# Side-chain substitutions in a minibinder against a winged helix-turn-helix regulator

The surface covered by the binder comprised an exposed helix, a neighboring helical segment and a pair of strands with their connecting loop, all belonging to a winged helix-turn-helix transcriptional regulator from Methanomassiliicoccales. The 89-residue minibinder faced it mainly with helices 1 and 2. Every structure and binding outcome described here was predicted computationally, and none was measured.

Target sequence: MAVEGNGGPGEGNCSLPKEVADGLRDAGGREGLLSRIPDKDTLKAISDRHQALSDPVRLQIVHLLGASELCPCVLKDLTGLTDSKLSYHLSILEKAKLTEWRQNKNWRVYRLTDLGRSYLDGMII

Starting binder: HHEEDEEDFAARFEEIYEKVLEEGRELLKMMKEDQRQGGTNLDEEEMEEMLRSNIQDIIQNQYQRRGLDFEDNEEEEEMAQEIIDELLQ

Predicted starting complex, target first:
């Protein structure tokens, strides 16, 4: 396989439709496009948030917490989950920074973070 | 009686321990299955941290269900560590 040009695809020797070629130049070519990619840690965080929300049970929990901060006993009653299932789902959401909790005696009181709220508010139903 | 109080504490500890262990086995199974299916991508340190956090939450739920308070954090931490050690054997 032959390699064309000095920099690979784009402004070099690649044959492109005019609109694509013009857009690539306007974006700053290869380096311009690559500079728009968030760093790996940011991409991982975004990916983790979407994985956390790609489960119907976790979506249910996010909607419940959107209405009120809740303790696990109430969440368990409303969702019908076992302790282990609820705790696991909550820990996935917490790792994704969508929920948080504070200690109140023997209770963890859960609420959405600002980030979790913005994801809930942005959901298209 | 002091002896009765010690037996009450020991029985309570044993009952909660067994319940948390049972829930912990289910939890670990779910964590491993999600990892296998690509729903999570946790390294060993992250997996153990998540396991510990979940076990602590389960312990707190068991105490709450029985109307109990922790006498001190050492009791909770000891139970959590023993559960984790047994789960990871």

All substitutions were in the binder, and each variant was built on and compared with the best design so far.

## The rim of the interface and the contacts around target Ser84 and Tyr88

The first variant combined Ser53Asn in helix 2 with Phe70Ile in the following loop, at residues that only grazed target Arg108 and Asn106, respectively. It scored level with the starting design and was set aside. Asn53 remained marginal and Ile70 found no steady partner, suggesting that little had been gained or lost.

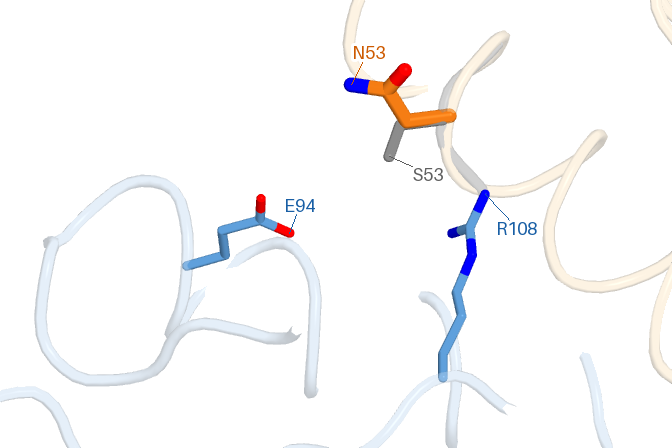
Ser53Asn near target Glu94 and Arg108, with the old side chain gray, the new one orange and target residues blue. In every panel, a dashed line is a polar contact in that particular model; the text counts only contacts that most of the models share.

Glu46Leu, replacing a helix 2 salt bridge to target Lys95, was paired with Phe70Val. The pair was predicted to impair binding and was dropped. Leu46 packed against Lys95, Val70 grazed target Asn106, and binder Met50 lost its packing on target Tyr88 and Lys95. These shifts did not single out a cause.

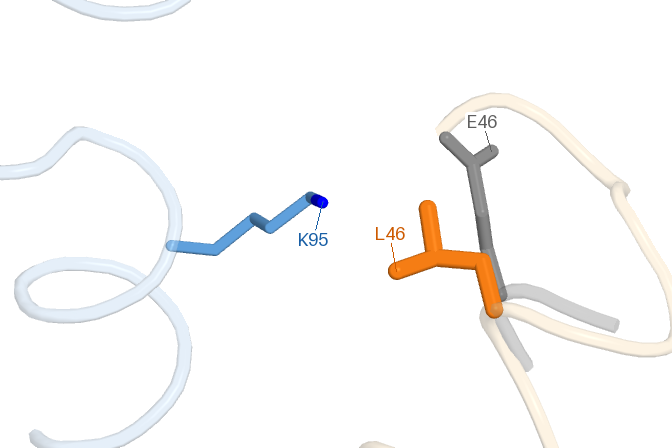
Glu46Leu beside target Lys95.

Glu26Phe altered a helix 1 residue hydrogen-bonded to target Ser84, while Ile58Glu altered a helix 2 residue packed against target Asp83 and Ser84. By the model, this variant was far less likely to bind, and it was discarded. No reliable binding arrangement emerged. A carboxylate beside Asp83 could have been repelled, although a contribution from the bulky Phe26 could not be excluded.

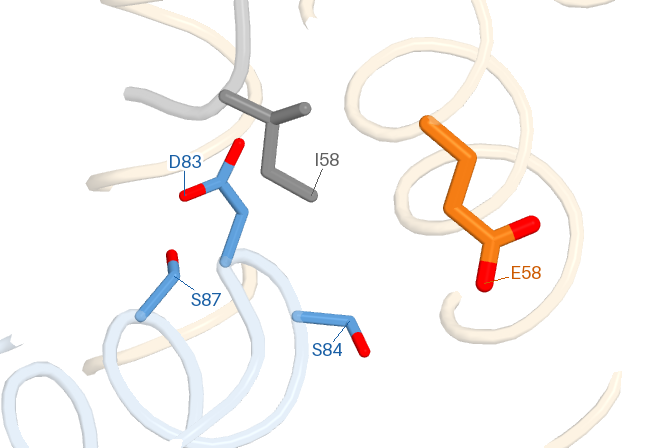
Ile58Glu near target Asp83, Ser84 and Ser87, with the variant superimposed on the earlier design's pose.

Leu27Glu and Asp69Asn changed a helix 1 residue resting on target Tyr88 and a loop residue hydrogen-bonded to target Asn106. The variant scored below the starting design and was not kept. Glu27 still met Tyr88, but Asn69 lost the hydrogen bond and binder Met50 lost its Tyr88 contact. Placing a charge against the aromatic ring may have carried a desolvation cost.

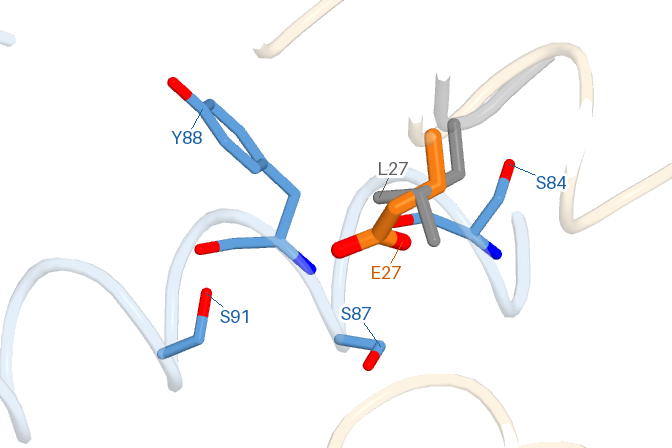
Leu27Glu among target Ser84, Ser87, Tyr88 and Ser91.

## Helix 2 across target Ser87 and the strands

Asn54Gly and Asp57Ile replaced two polar residues in mid-helix. Asn54 had hydrogen-bonded to target Ser87, Ser91 and the Tyr88 backbone, and Asp57 had hydrogen-bonded to Ser87 and packed against target Arg108. The pair was predicted to stabilize the complex greatly and became the best design so far.

Gly54 made little contact, whereas Ile57 packed against target Pro72, Ser87, Leu90 and Arg108. Binder Ser53 and Gln56 gained hydrogen bonds to Arg108, and Gln60 gained one to its backbone. Isoleucine probably suited this partly nonpolar patch better than a carboxylate, and glycine may have let the helix settle closer, but their contributions were not separated.

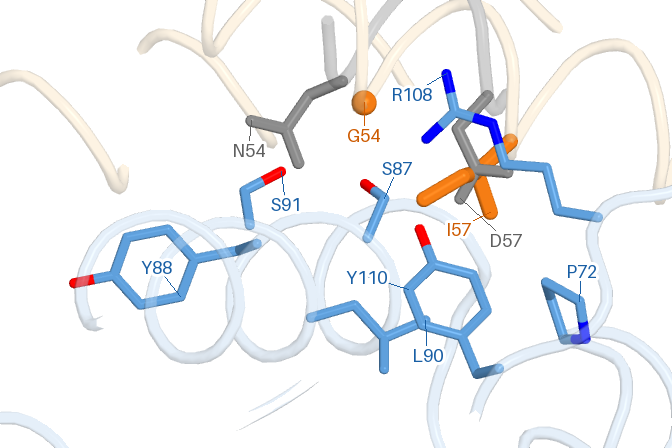
Asn54Gly and Asp57Ile facing target Pro72, Ser87, Tyr88, Leu90, Ser91, Arg108 and Tyr110.

Gln60Phe and Gln64Asn changed two residues that packed on target Trp107. Gln60 also bonded to the target's Arg108 backbone, and Gln64 touched target Cys73. The variant was predicted to destabilize the complex and was dropped. Phe60 lay against target Asn106 and Arg108 without the hydrogen bond, and the shorter Asn64 scarcely reached Trp107. Losing both contacts with the tryptophan at once may have been the cost.

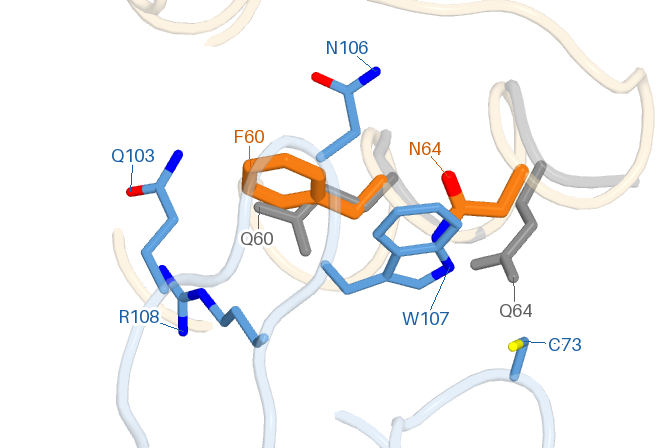
Gln60Phe and Gln64Asn near target Cys73, Gln103, Asn106, Trp107 and Arg108.

Gln60Phe was next paired with Asn61Met. Asn61 had packed on target Pro72 and hydrogen-bonded to target Asp83 and the Cys73 backbone. Predicted binding was essentially unchanged, and neither substitution was retained. Phe60 touched target Gln103, Asn106 and Arg108, while Met61 packed on Pro72, Asp83 and target Leu86. The added packing may have offset the lost hydrogen bonds.

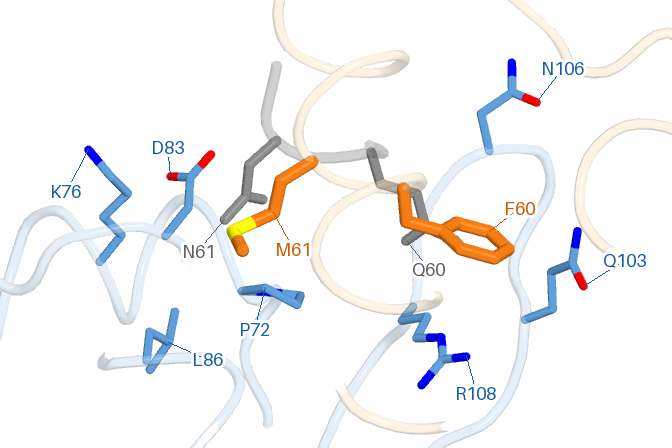
Gln60Phe and Asn61Met with target Pro72, Lys76, Asp83, Leu86, Gln103, Asn106 and Arg108.

Glu26Lys reversed a charge that now only brushed target Ser84, and Gln60Met replaced the glutamine contacting target Trp107 and Arg108. The variant scored on a par with the best design so far and was set aside. Lys26 stayed peripheral and Met60 packed on both of the glutamine's partners, suggesting that the hydrogen bond at position 60 was dispensable.

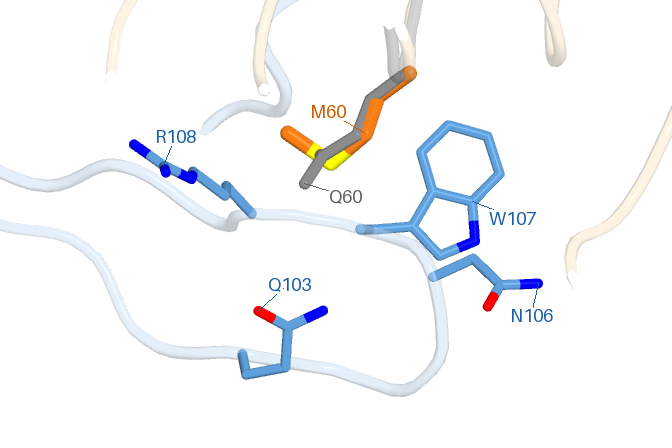
Gln60Met near target Gln103, Asn106, Trp107 and Arg108.

Asp34Glu lengthened a helix 1 residue hydrogen-bonded to target Tyr88, and Ile57Ala shortened the side chain covering target Pro72, Ser87, Leu90 and Arg108. Together they were predicted to impair binding severely and were rejected. Glu34 preserved the Tyr88 contacts, but Ala57 reached only Arg108, and binder Asn61 lost its hold on Pro72 and target Cys73. The vacated space at position 57 was the likelier cause.

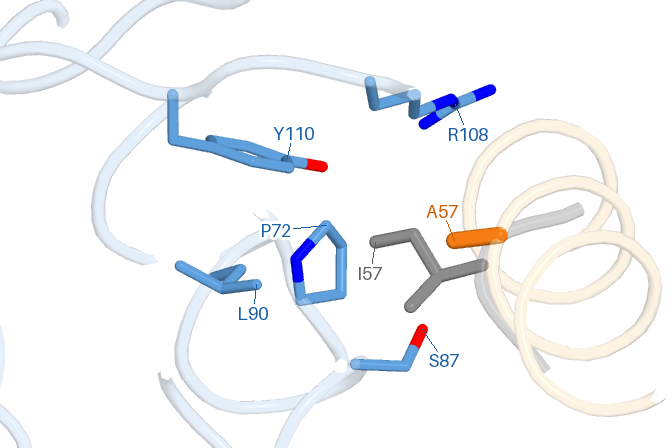
Ile57Ala facing target Pro72, Ser87, Leu90, Arg108 and Tyr110.

## The flanks at target Asp83 and Arg108

Glu23Asp shortened a helix 1 residue that packed on target Asp83 and Ser84 and hydrogen-bonded to the latter. It was combined with Gln60Arg, at the contact with target Trp107 and Arg108. This variant scored far below the best design so far and was discarded. Asp23 kept its charge near Asp83 but lost the favorable contacts, and Arg60, though bonded to target Gln103, sat close to Arg108. Like-charge repulsion on either flank could have contributed.

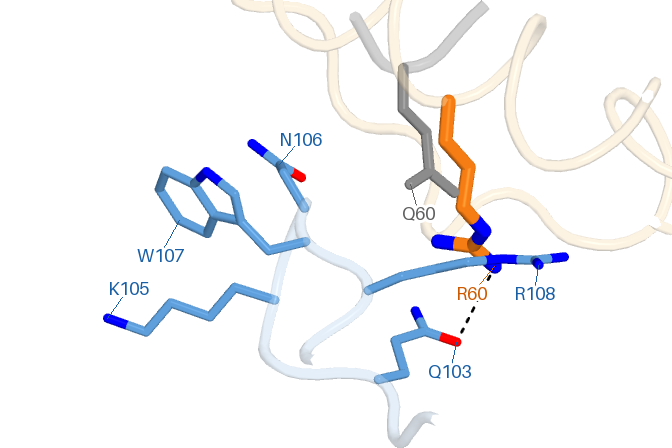
Gln60Arg near target Gln103, Lys105, Asn106, Trp107 and Arg108.

Glu23Leu and Asn61Met replaced the polar residues contacting target Asp83 and Ser84, and target Pro72, Cys73 and Asp83, respectively. By the model, binding was about as likely as before, and the pair was not adopted. Leu23 packed on Asp83 and bonded to Ser84 through its own backbone, while Met61 again reached target Leu86. Relief of the repulsion at Asp83 may have balanced the lost side-chain hydrogen bonds.

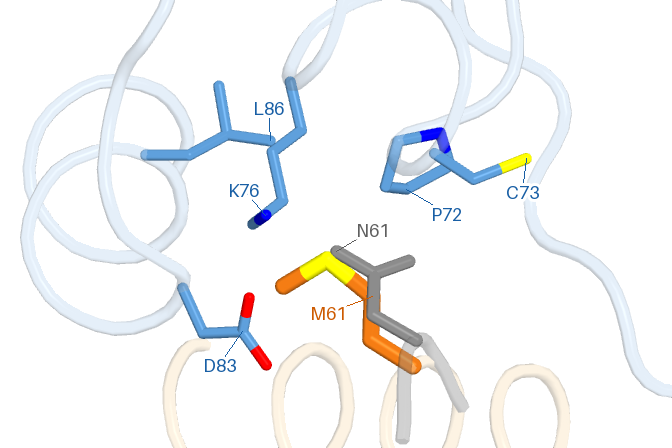
Asn61Met among target Pro72, Cys73, Lys76, Asp83 and Leu86.

Ile58Leu changed a residue packed on target Asp83, and Asn73Glu changed a helix 3 residue that skimmed target Gln103 and Asn106. The variant was predicted to destabilize the complex and was dropped. Leu58 added contact with target Ser87, Glu73 had no steady partner, and binder Glu23 lost its packing on Asp83 and its side-chain bonds to target Ser84. The contacts offered no firm explanation.

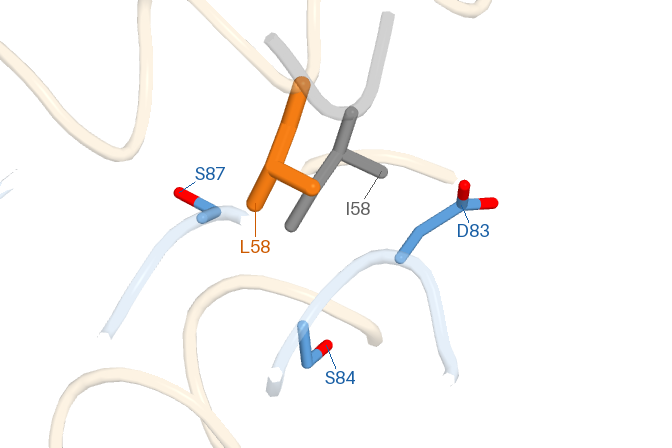
Ile58Leu beside target Asp83, Ser84 and Ser87.

## Contacts along helices 1 and 2 and the adjoining loop

Glu46Ile replaced the salt bridge to target Lys95, and Asp69Glu extended a residue that lightly touched target Asn106 and Trp107. The variant scored about the same as the best design so far and was not carried forward. Ile46 packed on Lys95 and Glu69 remained marginal. The salt bridge thus appeared nonessential, making its loss a doubtful explanation for the earlier Glu46Leu result.

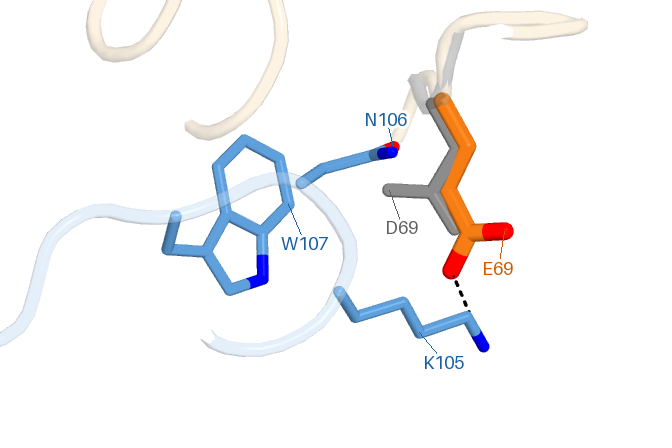
Asp69Glu near target Lys105, Asn106 and Trp107.

Ser53Asn was combined with Asn61Met. Ser53 had hydrogen-bonded to target Arg108, and Asn61 had contacted target Pro72, Cys73 and Asp83. The pair was predicted to improve binding and became the best design so far.

Asn53 hydrogen-bonded to target Ser91, Glu94 and Arg108, as suits an amide that can both donate and accept. Met61 packed against Pro72, Cys73, Asp83 and target Lys76 and Leu86. Each substitution had appeared earlier in neutral pairs, so the gain may have required both, or, for Asn53, the presence of binder Gly54 and Ile57.

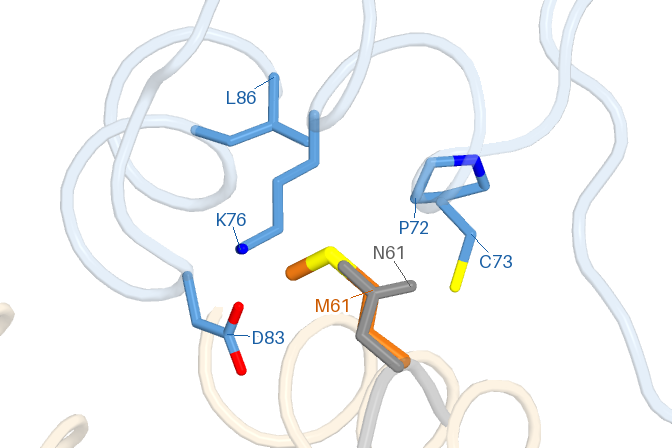
Asn61Met against target Pro72, Cys73, Lys76, Asp83 and Leu86.

Glu23Leu, at the contact with target Asp83 and Ser84, was paired with Gln64Asn, at the contact with target Cys73 and Trp107. Predicted stability hardly changed, and the variant was set aside. Leu23 again packed on Asp83, and Asn64 only brushed its neighbors. Shortening position 64 seemed tolerable while binder Gln60 remained.

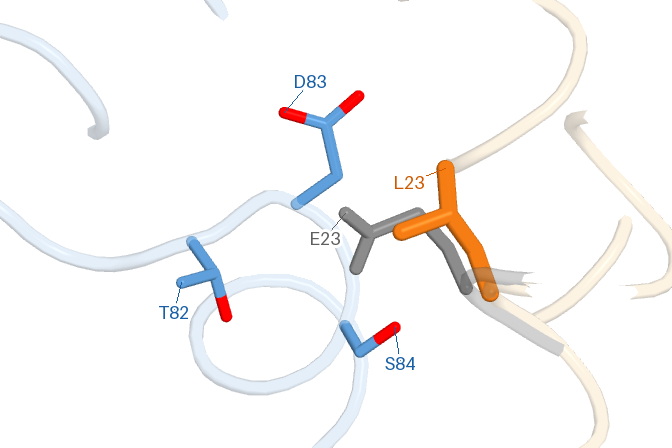
Glu23Leu near target Thr82, Asp83 and Ser84.

Leu27Ile and Gln64Ala changed residues packed on target Tyr88 and on target Cys73 and Trp107, respectively. This variant was neither more nor less likely to bind, by the model, and was not kept. Ile27 shifted to target Ser84 as binder Met50 regained Tyr88, possibly compensating. Ala64 still touched Trp107.

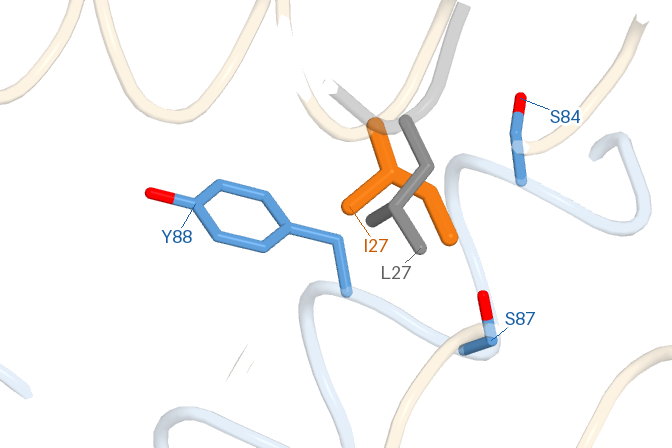
Leu27Ile near target Ser84, Ser87 and Tyr88.

Asn53Tyr and Gln64Trp put aromatic rings in place of the amides that bonded to target Ser91, Glu94 and Arg108 and packed on target Cys73 and Trp107. The variant scored below the best design so far and was dropped. Tyr53 packed broadly, reaching target Leu90, Trp101 and Tyr110 and bonding to the last, but lost the asparagine's hydrogen bonds. Trp64 gained no new partners. Covering charged groups without satisfying them may have outweighed the extra packing.

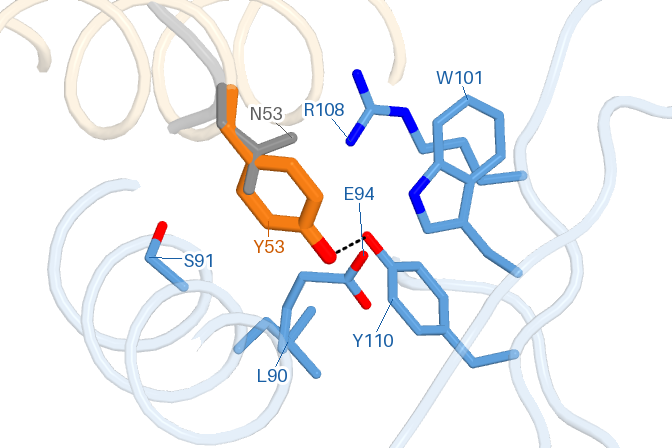
Asn53Tyr among target Leu90, Ser91, Glu94, Trp101, Arg108 and Tyr110.

Met31Ala trimmed a helix 1 residue lying on target Tyr88, and Gln62Lys replaced a hydrogen-bond partner of target Asp83. The pair was predicted to leave binding largely unaltered and was not adopted. Ala31 still touched Tyr88 and Lys62 formed a salt bridge with Asp83, so both contacts apparently tolerated replacement.

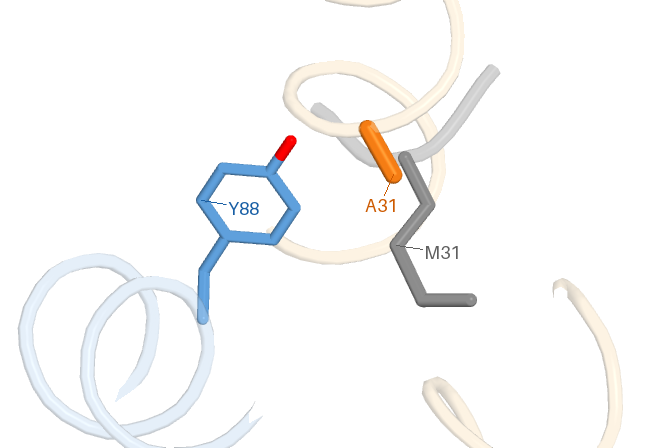
Met31Ala beside target Tyr88.

## The complete interface

The best design overall carried Ser53Asn, Asn54Gly, Asp57Ile and Asn61Met, all in helix 2. It scored far above the starting design, and its interface was predicted with confidence.

Final binder: HHEEDEEDFAARFEEIYEKVLEEGRELLKMMKEDQRQGGTNLDEEEMEEMLRNGIQIIIQMQYQRRGLDFEDNEEEEEMAQEIIDELLQ

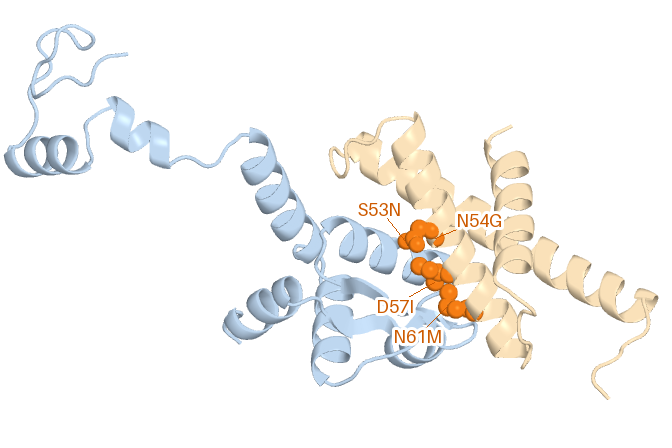
The final complex, with the target pale blue, the binder pale orange and side chains differing from the start shown as orange spheres.

The predictions favored an interface centered on binder helix 2. Position 57 suited a branched hydrophobic side chain covering target Pro72, Ser87, Leu90 and Arg108, with glycine at 54. An amide at 53, bridging target Ser91, Glu94 and Arg108, was favored together with a flexible nonpolar residue at 61 reaching target Leu86. On helix 1, nonpolar Leu27, Met30 and Met31 and the hydrogen-bonding Asp34 surrounded target Tyr88. Binder positions 23, 46 and 64 accepted some variation.

Although every substitution was tested in a pair, the predictions argued against shrinking position 57, placing acids at 27 or 58, shortening Glu23 to aspartate, putting arginine at 60 beside target Arg108, and installing large aromatics at both 53 and 64.